Researcher: The target is a putative lipoprotein from Teredinibacter turnerae. Its site spans several strands and loops, mixing aromatic and acidic side chains.

The target sequence is: MNIARKATTILLPLFTSIVLLGCNGDNKDHSTKELDEARAIWSKANLSYYQFTYRRFCFCPQTEALIIEVQNNQVTSAFYTPSGTYLSDEELAYVQNIDELFDTIEELIVDQADEVTVIYNSTYGYPEQVDVDLYKNAIDDEFTLNITDFNPIQI

The starting minibinder, 67 residues with two helices, is: NPPPVTEADIRQYERLFALKLRRVARRAAERGGGGDEEEDARDMAAVRRAAQFLINLMLRYLQQQQQ

Structure prediction before any mutation:
Amino acid sequence: MNIARKATTILLPLFTSIVLLGCNGDNKDHSTKELDEARAIWSKANLSYYQFTYRRFCFCPQTEALIIEVQNNQVTSAFYTPSGTYLSDEELAYVQNIDELFDTIEELIVDQADEVTVIYNSTYGYPEQVDVDLYKNAIDDEFTLNITDFNPIQI
Amino acid sequence: NPPPVTEADIRQYERLFALKLRRVARRAAERGGGGDEEEDARDMAAVRRAAQFLINLMLRYLQQQQQ
């Protein structure tokens, strides 16, 4: 009974095809304004100790989510979930905190990506979801970045 | 073992598939009526692969629910 209803709910959106035509124009100006506003909210929160879960979605082999810990604005540990495998110090060098993620998104909007759409957390301003079309002349390079379980850490 | 597929995961991949469809439509519109048959075929093959990926993901989710 419940399996049949869950299957119907999931499959029905797949069969409801909506032809979405991209709207162009001043997307970069609008996206930059939204980013600046969200960064201001994040800066006002003045959080330097926090944890969050990071995951990348692409039509590619799936990877686990990464739980990232930031102390004094520095990434101090990261591990995959559910496996629990910690990243080495060399691997940590490539892991971004929220400030660095804002910088990466700004670069994508201004210079690198064909299209970027961001949903920002309303309380703290950090990017919750980033949809990216990276190269205009490539197909299969789109991806989503997702931040969940954001938690300020109390000392 | 890979993590179980959740309903939230399926919604994320549905969004990503919609993004791919919008991108293919934009590319076709930019080509106008002077289509490049090879480029059109590559775009449609990419859509087909993404659709199969999503279908396989949904099937894994349903199999999990039978346990």

Modeller: Nothing here is measured; every structure and effect on binding is a model's prediction.

Researcher: Step one changes the binder's Glu7 to Trp, Tyr13 to Leu, Leu16 to Ile and Leu54 to Gln. Does that improve predicted binding, or is it a liability?

Modeller: It's a large predicted liability, leaving no reliable pose. In the first helix, Tyr13 and Leu16 originally share the target's Phe59, while Glu7 has no steady partner. Second-helix Leu54 meets the target's Leu14. Losing hydrophobic fit could be responsible, but no substitution is isolated.

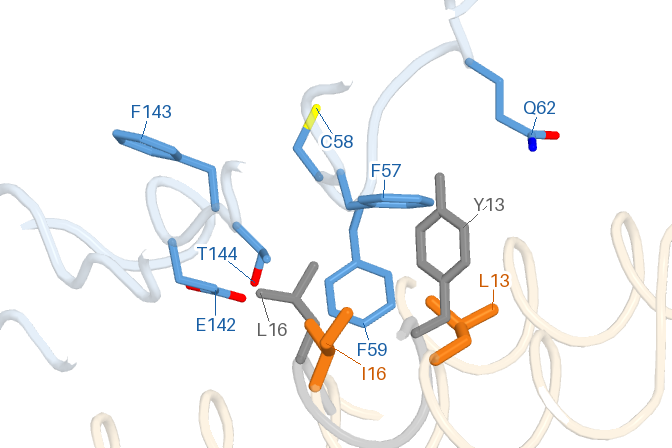
Leu16 to Ile and Tyr13 to Leu, overlaid on the earlier pose near target Phe57 and Phe59, with old side chains gray, new ones orange and target residues blue. Here and below, any dashes link polar atoms that lie close in one sampled model; a bond that most other predictions lack is treated as absent in the text.

Researcher: Classify the predicted effect of binder Arg22 to Met: enhancing, neutral or detrimental?

Modeller: Strongly detrimental. This first-helix arginine forms a salt bridge with the target's Glu115 and rests against its Leu20. Uncharged methionine keeps neither contact, which plausibly explains the loss.

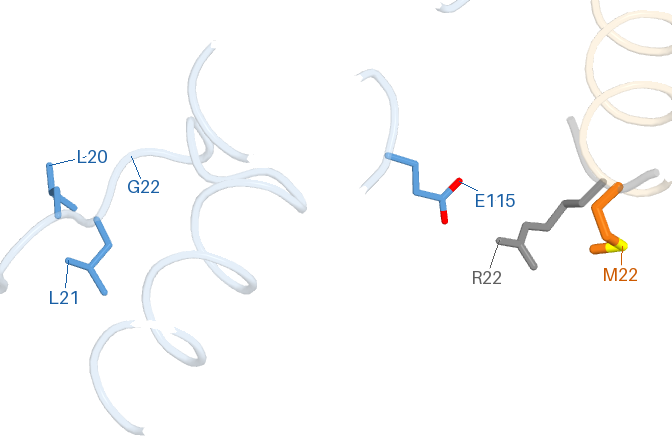
Arg22 to Met, near target Leu20 and Glu115.

Researcher: True or false: with binder Tyr13 to Leu, Phe17 to Met, Ala18 to Gly and Leu19 to Ala, predicted binding is weaker than the incumbent's.

Modeller: True, it's predicted to be weaker. Along the first helix, Leu13 and Met17 still reach the target's Phe59, but position 13 trades target Phe57 for Cys58, and Ala19 loses target Glu142. Position 18 has no steady partner either way, though glycine may loosen the helix.

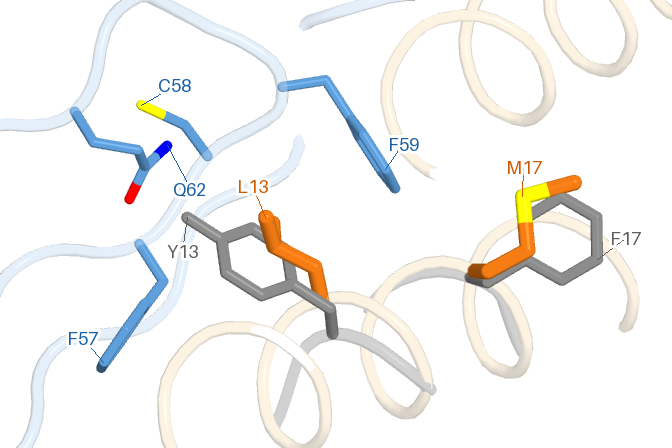
Tyr13 to Leu and Phe17 to Met, near target Phe57, Cys58 and Phe59.

Researcher: Can you tell me whether binder Leu16 to Ala, Leu19 to Met, Asp43 to Asn and Phe53 to Ile improve or worsen binding?

Modeller: They greatly worsen predicted binding, and placement becomes uncertain. In the incumbent, Leu16 and second-helix Phe53 both cover the target's Phe59, Leu19 meets its Glu142, and Asp43 grazes its Ile139. Shrinking two side chains around one ring may leave a gap.

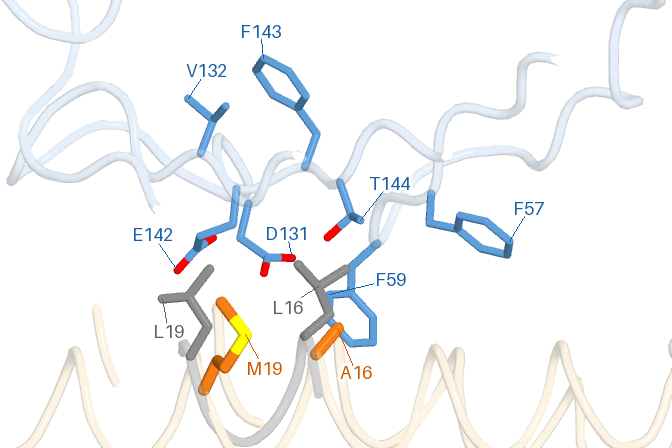
Leu16 to Ala and Leu19 to Met, near target Phe59, Glu142 and Phe143.

Researcher: Do binder Asp9 to Phe, Tyr13 to His, Arg27 to Pro and Leu57 to Ala help or hurt?

Modeller: They're predicted to hurt badly, with no dependable pose. Phenylalanine cannot keep Asp9's salt bridge to target Arg55, nor proline Arg27's hydrogen bond to the backbone of target Lys136. Proline may also disrupt the first helix, and histidine is more polar against the target's phenylalanines. Leu57 only brushes target Gln62 beforehand.

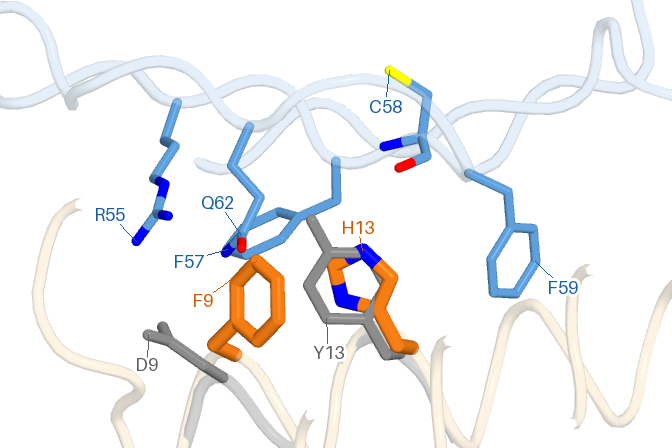
Tyr13 to His and Asp9 to Phe, overlaid on the earlier pose near target Arg55, Phe57 and Phe59.

Researcher: How would you classify binder Tyr13 to Leu, Phe53 to Tyr, Leu54 to His and Gln65 to Trp?

Modeller: Strongly detrimental in the prediction, with no trustworthy placement. Two of the binder's rings on target Phe59 change, and Leu54, beside target Leu14, turns polar. Gln65, ending the second helix, starts out just skimming target Lys6. The effects can't be separated.

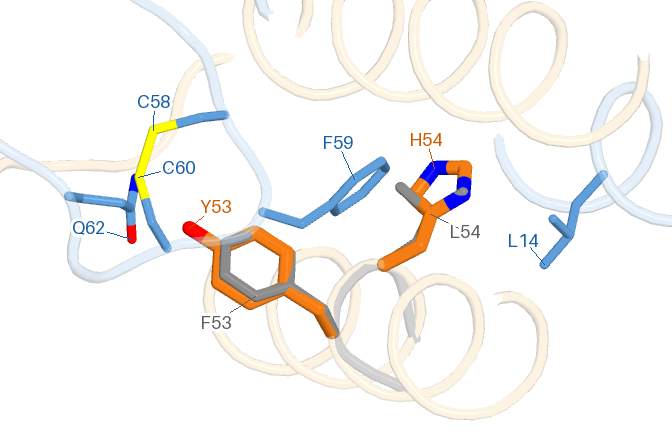
Phe53 to Tyr and Leu54 to His, overlaid on the earlier pose near target Leu14 and Phe59.

Researcher: True or false: binder Pro3 to Ile binds less tightly than the incumbent in the model.

Modeller: False; it's predicted to bind more tightly and becomes the incumbent. In the binder's opening loop, proline touches only target Glu64, whereas isoleucine lies against Gln62, Thr63 and Glu64. Its branched side chain probably covers that target loop better.

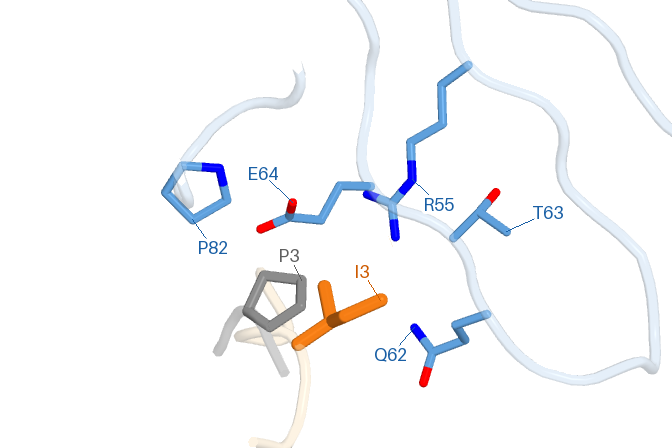
Pro3 to Ile, near target Gln62, Thr63 and Glu64.

Researcher: Does binder Gln66 to Arg improve or worsen things?

Modeller: Neither; predicted binding is about level, so the incumbent stays. At this tip of the second helix, neither side chain holds a steady target contact.

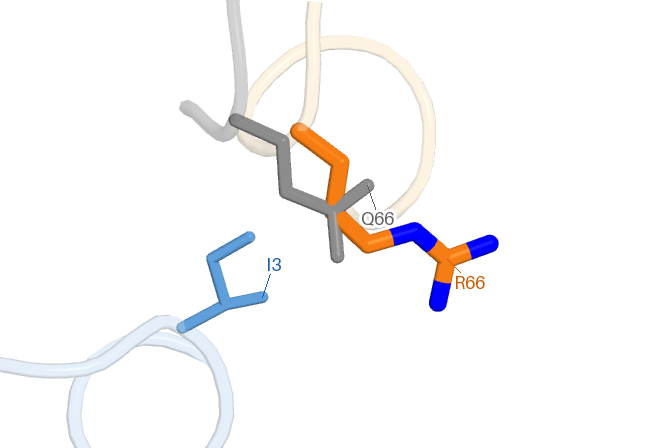
Gln66 to Arg, with target Ile3.

Researcher: Are binder Arg15 to Phe, Leu16 to His, Arg23 to Ser and Leu54 to Phe an improvement or a liability?

Modeller: A large predicted liability, without a credible pose. In the incumbent's first helix, Arg15 pairs with target Asp131, while Arg23 pairs with target Asp141 and Glu142 and hydrogen-bonds to nearby backbone. Losing both charges probably suits this acidic surface poorly, though His16 also puts polarity among aromatic rings. Position 54 has no steady partner by now.

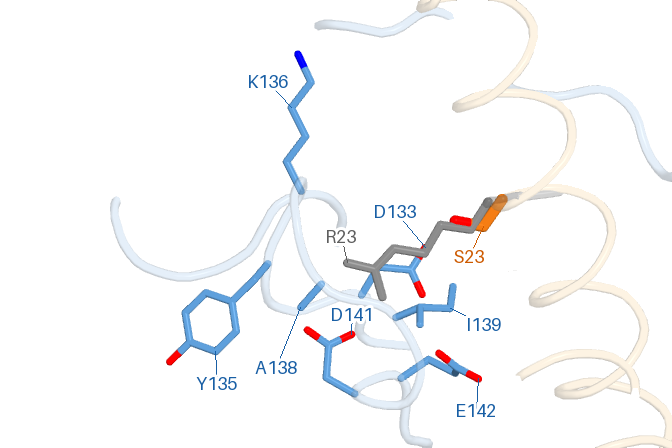
Arg23 to Ser, overlaid on the earlier pose near target Asp133, Asp141 and Glu142.

Researcher: Classify binder Asp9 to His, Leu16 to His, Ala50 to Glu and Leu62 to Phe.

Modeller: Strongly detrimental to predicted binding, and the pose is unresolved. Asp9 gives up the charge that pairs with target Arg55. Leu16 and second-helix Ala50, both on target Phe59, become polar, while Leu62 has no steady contact to lose. None can be blamed alone.

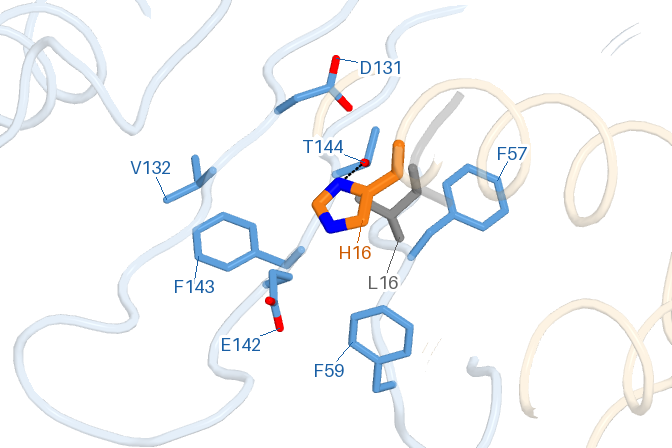
Leu16 to His, near target Phe57, Phe59 and Phe143.

Researcher: True or false: binder Gln12 to Met, Leu16 to Met, Glu39 to Leu and Asp43 to Glu weaken predicted binding.

Modeller: False; predicted binding tightens, making this the incumbent. Met12 gives up a hydrogen bond to target Gln129 but lies across Phe57, Gln129, Thr144 and Asn146. Met16 keeps target Cys58, Phe59 and Phe143, loses Glu142, and adds Phe57 and Thr144. Second-helix Leu39 and Glu43 merely graze target Ile139.

The pose shifts too: binder Tyr13 gains a hydrogen bond to the target's Cys58 backbone, and binder Lys20 loses its salt bridge to target Asp140. Flexible methionines may fit these strands better, but the credit belongs to the group.

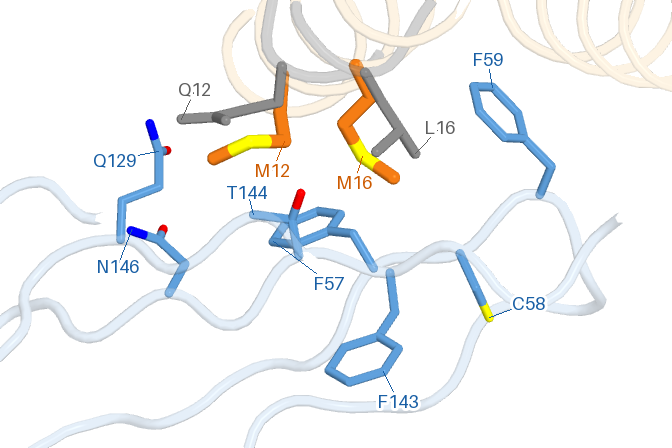
Leu16 to Met and Gln12 to Met, near target Phe57, Phe59, Thr144 and Asn146.

Researcher: Can you tell me whether binder Asp40 to Ala improves or worsens binding?

Modeller: It worsens predicted binding, so the incumbent stays. Neither residue at this second-helix position steadily touches the target, and the contacts don't explain the loss.

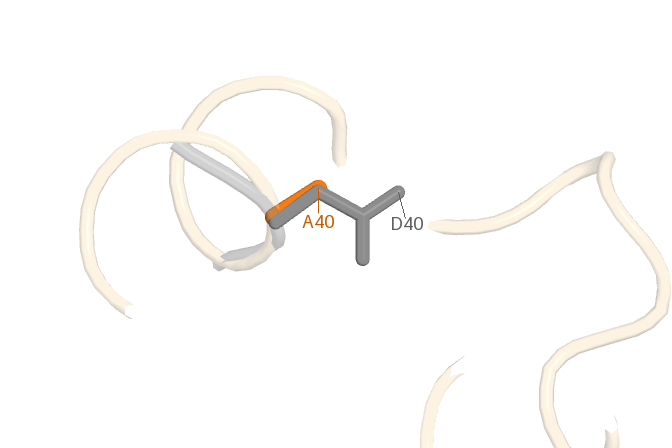
Asp40 to Ala, with the old binder overlaid on the new pose and no target residue close enough to draw.

Researcher: Is binder Leu62 to Val a help or a liability?

Modeller: Neither; it's predicted to be neutral and isn't kept. Both side chains, late in the second helix, lack a steady target partner.

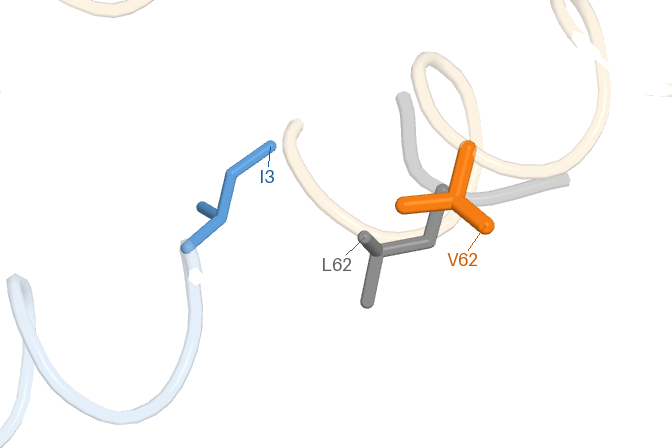
Leu62 to Val, with target Ile3.

Researcher: Is binder Ala46 to Ser enhancing, neutral or detrimental?

Modeller: Neutral in the prediction, so it isn't adopted. This second-helix alanine brushes target Ile139 and Asp140, and serine hydrogen-bonds to Asp140. Meanwhile binder Arg23 and Arg27 lose bonds to target Glu115, with Arg27 switching to Asp114. The changes may cancel.

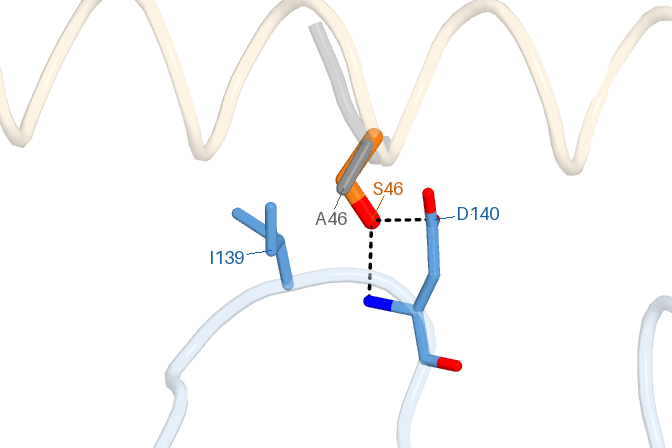
Ala46 to Ser, near target Ile139 and Asp140.

Researcher: True or false: binder Ala50 to Glu is predicted to bind less tightly than the incumbent.

Modeller: False; predicted binding is roughly equal, and the incumbent stays. Glutamate keeps the contact with target Phe59 but brings a like charge near target Glu142. A new salt bridge from binder Lys20 to target Asp133 may compensate. This makes Glu50 a less likely sole cause of step ten's loss.

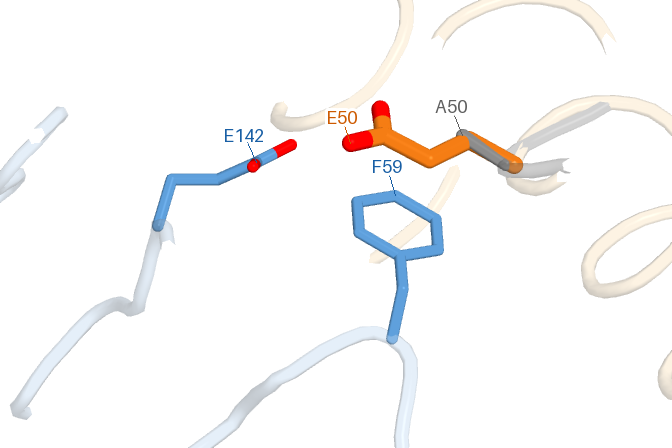
Ala50 to Glu, with the old binder overlaid on the new pose near target Phe59 and Glu142.

Researcher: Do binder Tyr13 to Asp, Arg15 to Met, Met16 to Arg and Arg27 to Tyr improve or worsen binding?

Modeller: They greatly worsen predicted binding, and the pose shifts. Asp13 loses target Phe59 and the Cys58 bond, hardly reaching Phe57. Arg16 hydrogen-bonds to target Thr144 but puts charge against the phenylalanines. Met15 loses the salt bridge to target Asp131, and Tyr27 replaces those to Glu115 and Asp133 with a hydrogen bond to Asp133. The first helix seems mismatched to both the aromatic and acidic surfaces.

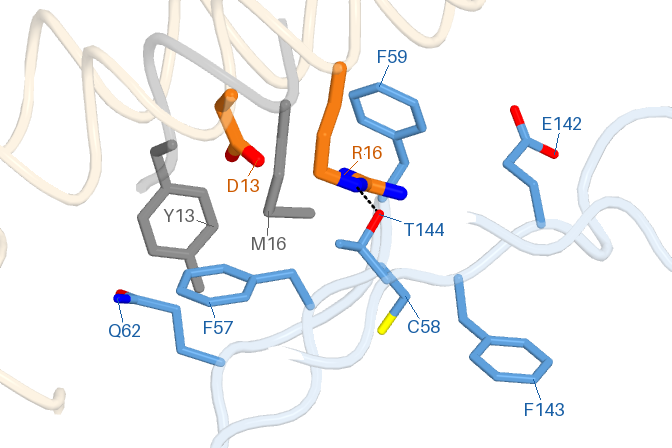
Met16 to Arg and Tyr13 to Asp, near target Phe57, Phe59 and Thr144.

Researcher: Which design is best overall?

Modeller: Step eleven's, carrying Pro3 to Ile, Gln12 to Met, Leu16 to Met, Glu39 to Leu and Asp43 to Glu. It's predicted to bind far better than the start, with a confidently modelled interface.

Its sequence is: NPIPVTEADIRMYERMFALKLRRVARRAAERGGGGDEELDAREMAAVRRAAQFLINLMLRYLQQQQQ

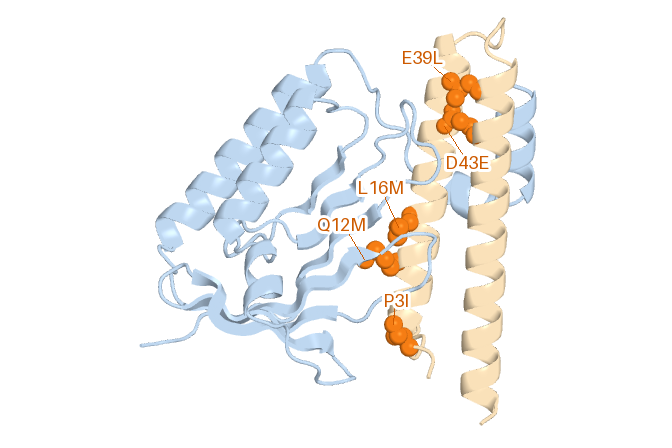
The whole final complex, with the target pale blue, the binder pale orange and side chains that differ from the start as orange spheres.

Researcher: What does this target want from a binder?

Modeller: The predictions favor hydrophobic cover over the target's Phe57 and Phe59, supplied by binder Met12, Tyr13, Met16, Phe17 and Phe53, with Ile3 against the target's Gln62 to Glu64 loop. Around that, they favor complementary charges. Binder Arg15, Lys20, Arg26, Arg27 and Arg49 meet target acids, Arg23 bonds to target backbone, and Asp9 pairs with target Arg55.

They argue against shrinking or charging binder positions 13 and 16, or stripping the first helix's arginines, though most of that evidence comes from grouped substitutions. They also favor keeping binder Arg22 and Asp40, whose individual replacements lower predicted binding even though neither holds a steady contact in the final interface.